# Editing an antibody Fv against a sorting domain protein

The target is the secretion system C-terminal sorting domain-containing protein from Ignavibacteriota.

Target sequence: MISVNSFALFQNYPNPFNPTTTIRFALPVESRVKINIYNSLGQLVETLADKDMKSGYHEISFNASRLASGVYFYKLNSGNFVETRKMLLMK

Starting Fv, numbered sequentially along each chain: VH: DVKLVESGGGLVKPGGSLKLSCAASGFTFSNYHMSWVRQTPEKRLEWVAIIMAYGFGTYYSDSVKGRFTISRDNAKNTLYLQMSSLKSEDTAMYYCTRTLGISSDEGLFAYWGQGTSVTVSS VL: DIQMTQSPASLSASVGETVTITCRASGNVYGDLAWYQQKQGKSPQLLVYNTDKLADGVPSRFSGSGSGTQYSLKINSLQPEDFGSYYCQHYLTTPATFGGGTKLEIK

The two are predicted to dock like this:
Amino acid sequence: MISVNSFALFQNYPNPFNPTTTIRFALPVESRVKINIYNSLGQLVETLADKDMKSGYHEISFNASRLASGVYFYKLNSGNFVETRKMLLMK
Amino acid sequence: DVKLVESGGGLVKPGGSLKLSCAASGFTFSNYHMSWVRQTPEKRLEWVAIIMAYGFGTYYSDSVKGRFTISRDNAKNTLYLQMSSLKSEDTAMYYCTRTLGISSDEGLFAYWGQGTSVTVSS
Amino acid sequence: DIQMTQSPASLSASVGETVTITCRASGNVYGDLAWYQQKQGKSPQLLVYNTDKLADGVPSRFSGSGSGTQYSLKINSLQPEDFGSYYCQHYLTTPATFGGGTKLEIK
């Protein structure tokens, strides 16, 4: 296993997606991870994770079958690391 | 300094095969998504394939899917493109590319090699 | 896929002039727009990303702007070393697609 030496939030794949995509991230140390999904109006539409996770590489599946087509944002919070990325749902 | 050096291009007949290599230095190779981008004789730029860091997968443009295989050897800091069933429309300069940063958008090609030329001609 | 339409295809200008190259996307790219410079016989080089951010080492006479589907690259006070080709590219989704290019020739 290649050791992880920094926090990272990666672009989802597939993008655009319908209705499922994979969100990937890296934790250099065991960390509390919160991943929230927001719509284009900035409203929270789902919390994908809010838990302690071990160091290493992680992936979480997101199923947007109940959401309308459009741009969504996924935000990872872990201590001082905060990162947001866009993803495009195209039903 | 980030350095990317492609090799393995050449002249090949339609239906043939070539394997391109890209030697990387100046960064921790295993942490970055790596891509091939090609430039046709008409000077159009086209993304070809990406291999993601950390075993996250490989993805191909529709024009090469099923014929090309992207791979990497992290111990050797080398990116590869195995090309099979080559067609005249695959004639291009092939560039090895790296993203701006580890968590940058995978389609943002910040570092480029000098390219290696592939000509597919009968 | 989002298509990028770039204009003009070629442009002649004198040293010291200001030129503008435009790029239109077939759908909103939400500012995920880059510009590349390719000098004759060389590989492309990243010039601008995120619409208006200059890559390291790029002179301040280059500037990017735009939103939605309409984007521009402006070169103030054109220098002899600016001669070459320029490409826009979106990277909102995979595949990232490029414009057809603009060849800038110095009179």

All structures and binding effects described here are computed predictions, and none has been measured.

## Round 1

The first edit is heavy Y54W in CDR-H2, where the tyrosine rests against target F10 and Y57. The variant is expected to bind about as well as the starting design, which remains the current lead.

Tryptophan keeps both contacts, reaches target I2 and hydrogen bonds to target Y57, while heavy N31 gains a hydrogen bond to target N5. The site seems to accept a larger ring without rewarding it.

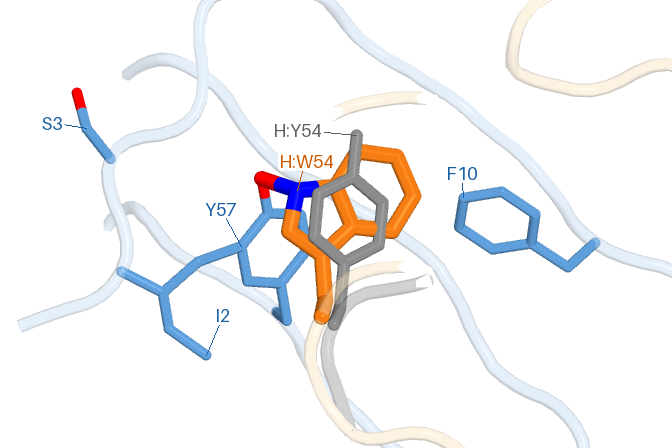
Heavy Y54W, with the old side chain in gray, the new one in orange and target I2, S3, F10 and Y57 in blue. Dashes in these pictures mark polar contacts in a single prediction; the discussion ignores those that don't recur across predictions.

## Round 2

Light L92Q changes a CDR-L3 leucine whose backbone hydrogen bonds to target N15. The result is expected to be a weaker binder, so leucine stays.

The variant cannot be placed reliably on the target, which leaves its contacts unknown. One possibility is that this position prefers a nonpolar side chain.

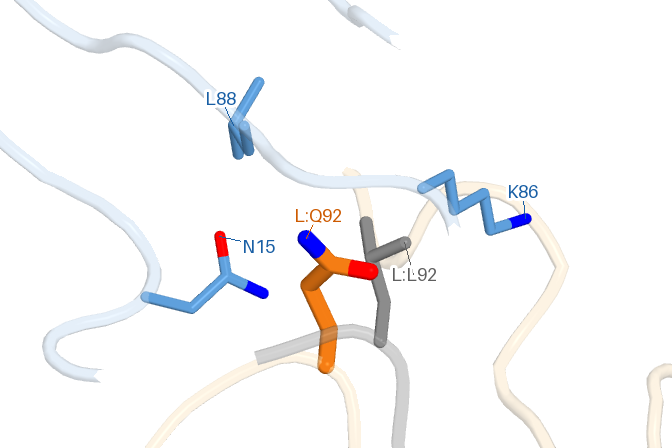
Light L92Q beside target N15, K86 and L88.

## Round 3

Heavy Y54I puts a branched aliphatic side chain in place of the ring that meets target F10 and Y57. A weaker binder is expected, and the edit is dropped.

No dependable structure of the complex emerges. Since tryptophan is tolerated, a flat aromatic face may be part of what this site needs.

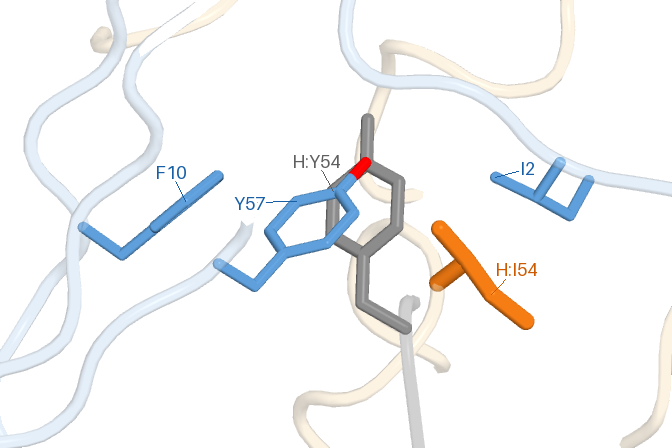
Heavy Y54I near target I2, F10 and Y57.

## Round 4

Heavy A53V/E106L alters two loops. Heavy A53 in CDR-H2 has no lasting contact with the target, and heavy E106 in CDR-H3 lies against target Q11. The pair is expected to give a stronger binder and becomes the current lead.

Valine reaches target F10, while leucine keeps the Q11 contact and adds a hydrogen bond to it through its backbone. Heavy D105 and light L92 also engage target Q11, and light L92 meets target K86. Extra nonpolar contact and a closer fit around the glutamine may both help, but neither edit can be credited alone.

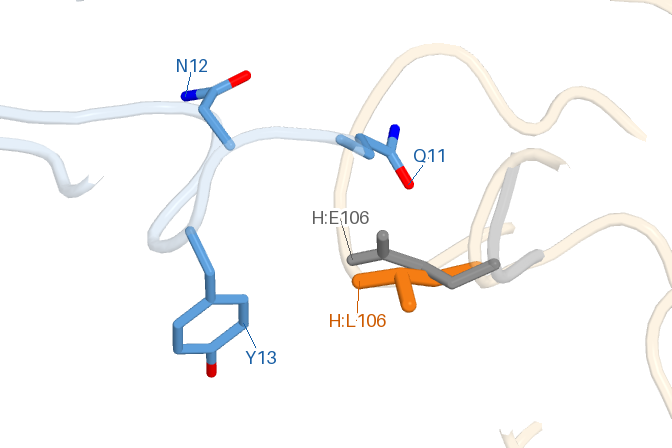
Heavy E106L with target Q11, N12 and Y13.

## Round 5

Heavy F56P/Y59F changes two CDR-H2 rings. Heavy F56 touches target F10, R24 and Y57, and its backbone hydrogen bonds to that arginine. Heavy Y59 touches target Y13 and also bonds to the arginine. This variant is expected to be a weaker binder than the current lead and is set aside.

Proline only grazes target E59, and heavy F59 keeps the ring contact without the hydrogen bond. Heavy Y54 picks up target R24, while heavy D105 leaves target Q11. Losing the broad contact of heavy F56 is the likeliest cause, although the edits are not separated.

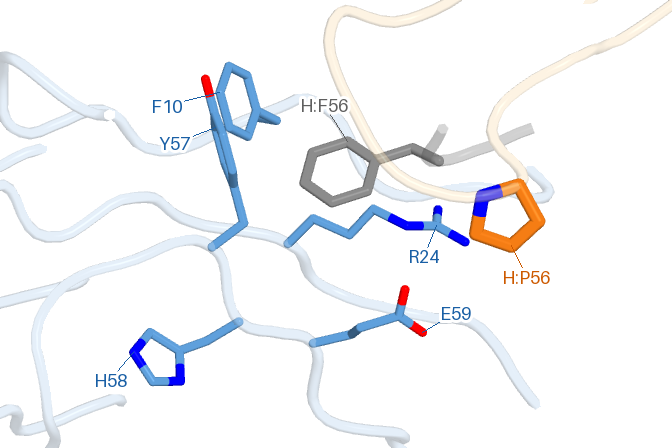
Heavy F56P among target F10, R24, Y57, H58 and E59.

## Round 6

Heavy V53G/light Y91R replaces the valine touching target F10 and a CDR-L3 tyrosine that just brushes target Q11. The combination is expected to be a much weaker binder, and neither edit is kept.

The modelled binding arrangement is too uncertain to explain why. Glycine could loosen CDR-H2, or arginine could fit poorly where a neutral ring sat.

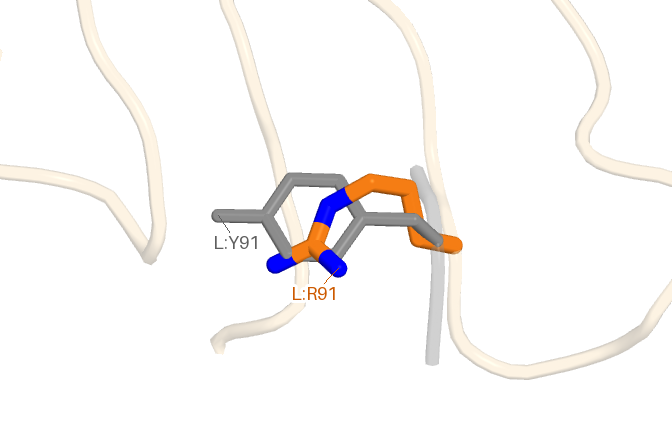
Light Y91R, with no target residue near enough to be drawn.

## Round 7

Heavy D105G/G107Y lies within CDR-H3. The aspartate touches target Q11 and forms a salt bridge with target R85, whereas the glycine has no regular partner on the target. Predicted binding is essentially unchanged, and the current lead stands.

Heavy G105 only skims target R85, heavy Y107 finds no consistent contact, and the backbone of light Y30 gains a hydrogen bond to target K86. The salt bridge may be dispensable, or the other changes may offset its loss.

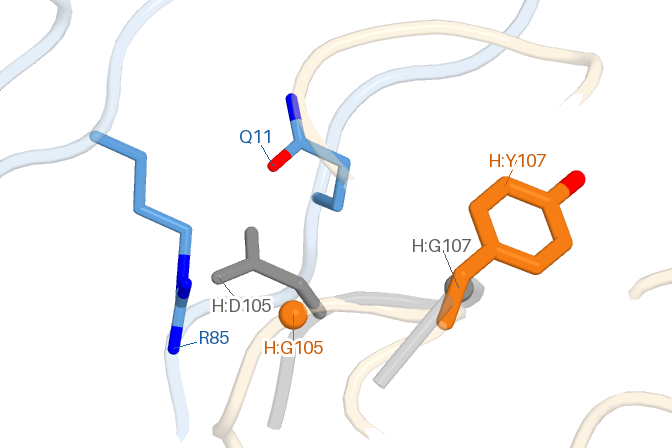
Heavy D105G/G107Y with target Q11 and R85.

## Round 8

Heavy Y59I/A110G replaces the tyrosine that touches target Y13 and hydrogen bonds to target R24, along with a CDR-H3 alanine lacking any persistent target contact. A stronger binder is expected, so both edits enter the current lead.

Isoleucine still meets target Y13 but gives up the hydrogen bond, and glycine adds no contact. The contacts do not explain the gain, which might reflect a better nonpolar fit or a change in loop flexibility.

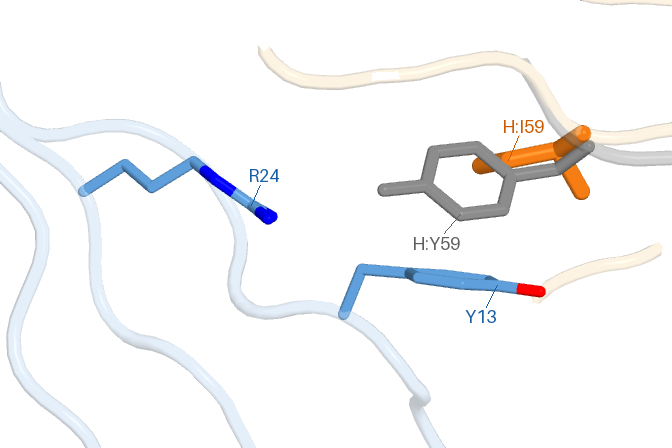
Heavy Y59I beside target Y13 and R24.

## Round 9

Next comes heavy Y54F/light L92S. In the current lead, the tyrosine touches target I2 and Y57. The leucine lies against target K86, and its backbone hydrogen bonds to target Q11 and N15. The variant is expected to be a far weaker binder and is discarded.

Phenylalanine retains both neighbors, but serine keeps only the bond to target N15, and heavy S103 loses target A8. Shrinking the leucine probably removes useful nonpolar surface, though the missing tyrosine hydroxyl may also matter.

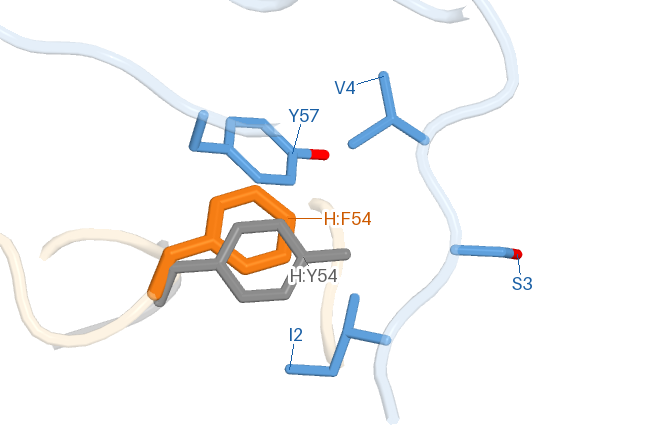
Heavy Y54F with target I2, S3, V4 and Y57.

## Round 10

Light T93E introduces a negative charge in CDR-L3, where threonine sits against target N15 and P16. The expected result is a weaker binder, and threonine is retained.

Glutamate touches only the proline. Heavy Y54 gains target F10, but heavy S103 loses target A8 and light L92 loses its bond to target Q11. A long, charged side chain may fit this target loop poorly and shift the wider interface.

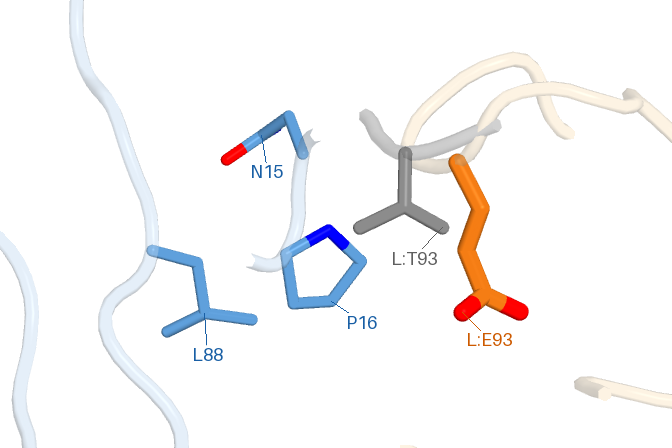
Light T93E near target N15, P16 and L88.

## Round 11

Light Y30W/D32W places two tryptophans in CDR-L1. The tyrosine touches target V71 and K86, and the aspartate forms a salt bridge with that lysine. Together the edits are expected to make a much weaker binder, leaving the current lead in place.

Light W30 meets target V71 and L88 and bonds through its backbone to target K86. Light W32 touches target K86 and M87 but cannot form the salt bridge. Elsewhere, CDR-H3 gains two hydrogen bonds, while heavy S103, light L92 and light T93 each lose a contact. The added surface apparently cannot make up for the lost charge pair, or the rings crowd the site.

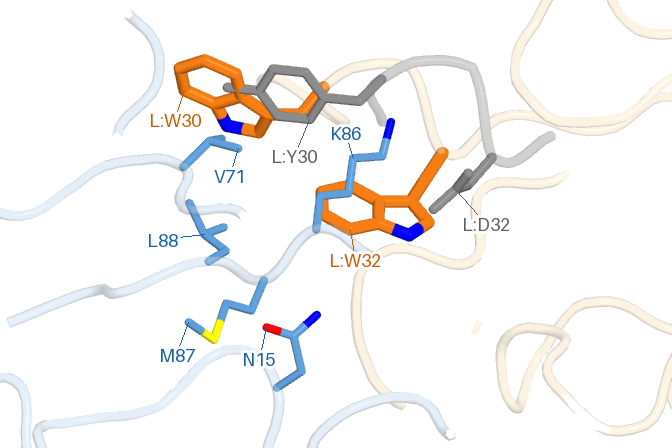
Light Y30W/D32W with target N15, V71, K86, M87 and L88.

## Round 12

Light D32L changes only the aspartate paired with target K86, substituting an uncharged side chain of similar size. It is expected to be a far weaker binder and is not carried forward.

There is no trustworthy model of its contacts. Still, both variants lacking this aspartate fare badly, which suggests that the salt bridge is important.

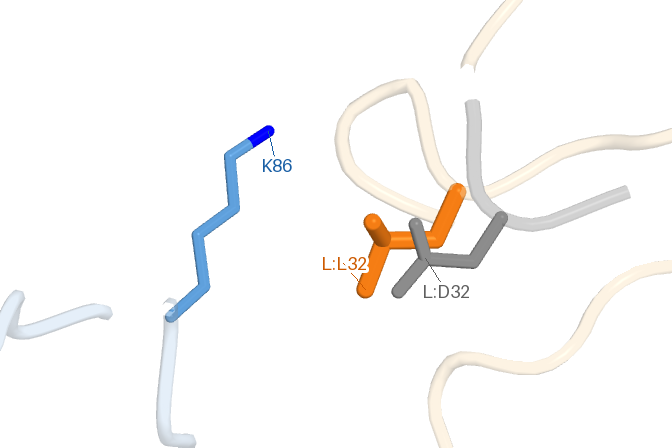
Light D32L beside target K86.

## Round 13

Light L92F enlarges the leucine that touches target K86 and hydrogen bonds through its backbone to target Q11 and N15. This design is expected to be a stronger binder and takes over as the current lead.

Phenylalanine loses the bond to target Q11, keeps the other two interactions and reaches target L88. Its ring plausibly covers more of the nonpolar surface formed by that leucine and the lysine's carbon chain. This reading fits the setbacks with polar glutamine and serine.

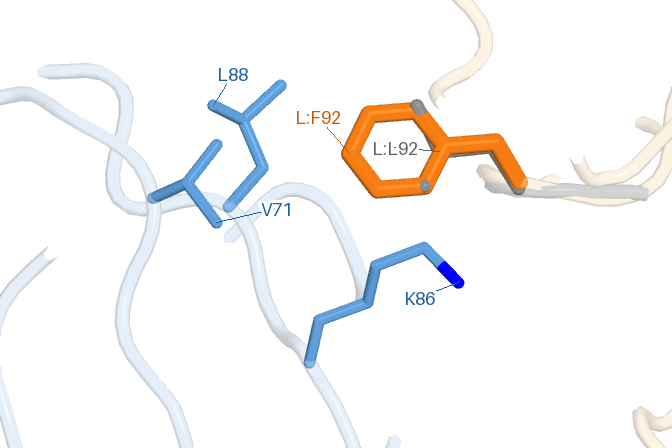
Light L92F with target V71, K86 and L88.

## Round 14

Heavy Y54D swaps the ring lying against target I2 and Y57 for a short acidic side chain. A weaker binder is expected, so tyrosine stays.

Aspartate touches the same residues, and the backbone of heavy F56 regains a hydrogen bond to target R24, so the contacts alone do not account for the decline. Holding a charge against largely nonpolar neighbors may be costly.

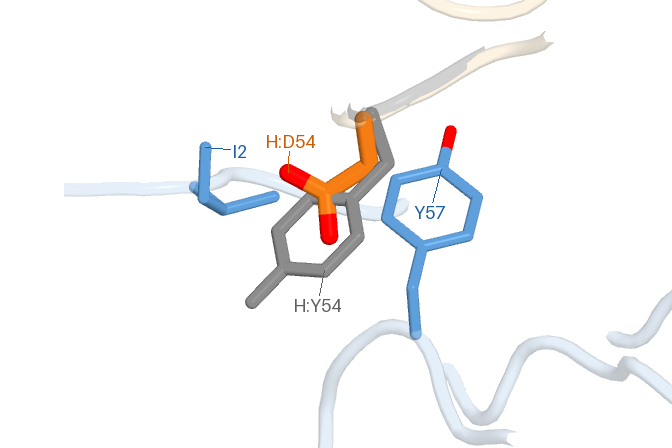
Heavy Y54D beside target I2 and Y57.

## Round 15

Heavy Y54F, now made alone, removes just the hydroxyl from the tyrosine touching target I2 and Y57. The variant is expected to be a weaker binder, and the current lead is unchanged.

Phenylalanine adds target F10, and heavy F56 bonds to target R24. However, heavy M52, V53 and F56 lose contact with target R24, Y57 and H58, respectively. The hydroxyl may help position CDR-H2, a role that the polar NH of tryptophan could also fill.

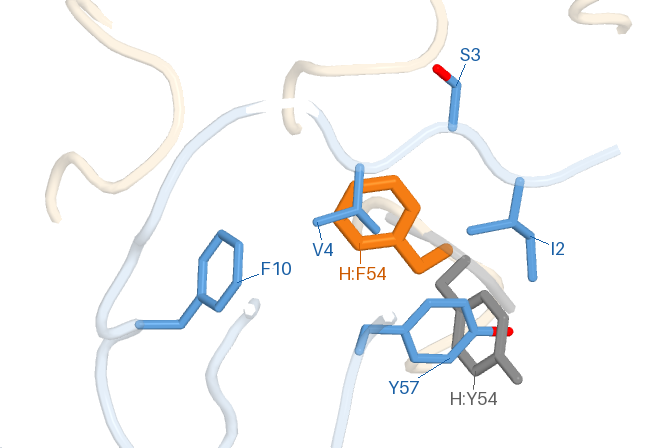
Heavy Y54F among target I2, S3, V4, F10 and Y57.

## The final design

The best design comes from round 13 and carries heavy A53V/Y59I/E106L/A110G and light L92F. It is expected to be a much stronger binder than the starting Fv, although confidence in its modelled interface is only moderate.

Final sequence: VH: DVKLVESGGGLVKPGGSLKLSCAASGFTFSNYHMSWVRQTPEKRLEWVAIIMVYGFGTIYSDSVKGRFTISRDNAKNTLYLQMSSLKSEDTAMYYCTRTLGISSDLGLFGYWGQGTSVTVSS VL: DIQMTQSPASLSASVGETVTITCRASGNVYGDLAWYQQKQGKSPQLLVYNTDKLADGVPSRFSGSGSGTQYSLKINSLQPEDFGSYYCQHYFTTPATFGGGTKLEIK

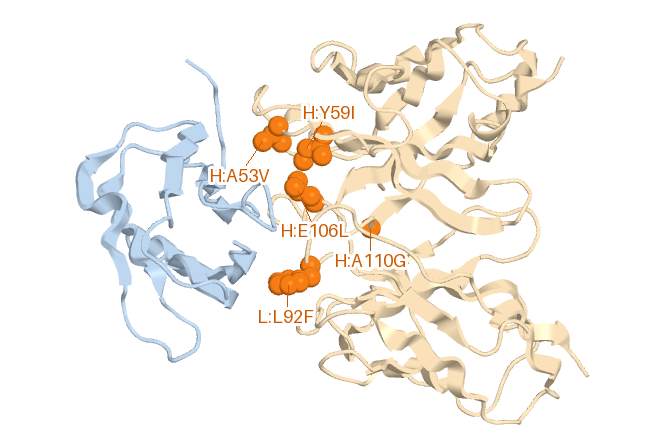
The whole final complex, with the target in pale blue, the binder in pale orange and the side chains that differ from the start as orange spheres.

## What this target wants from a binder

On the light chain, the predictions favor surrounding target K86 with an acidic partner at D32 and aromatic rings at Y30 and F92, which also cover target V71 and L88. Compact light T93 suits target N15 and P16, while light T94 pairs its backbone with that of the asparagine.

On the heavy chain, they favor a largely nonpolar CDR-H2. Heavy F56 spans target F10, R24 and Y57 through E59. Heavy position 54 does best with an aromatic ring bearing a polar group, either tyrosine or tryptophan. Heavy V53, I59, L106 and G110 are favored too, though they arrive in pairs and their separate contributions are unknown. Heavy S103 and D105 hold target R85, but that salt bridge appears more replaceable than the one to target K86.

The predictions argue against nonpolar replacements for light D32, polar side chains at light 92, glutamate at light 93, and isoleucine, aspartate or phenylalanine at heavy 54. On the evidence of paired edits only, they also discourage proline at heavy 56, glycine at heavy 53 and arginine at light 91.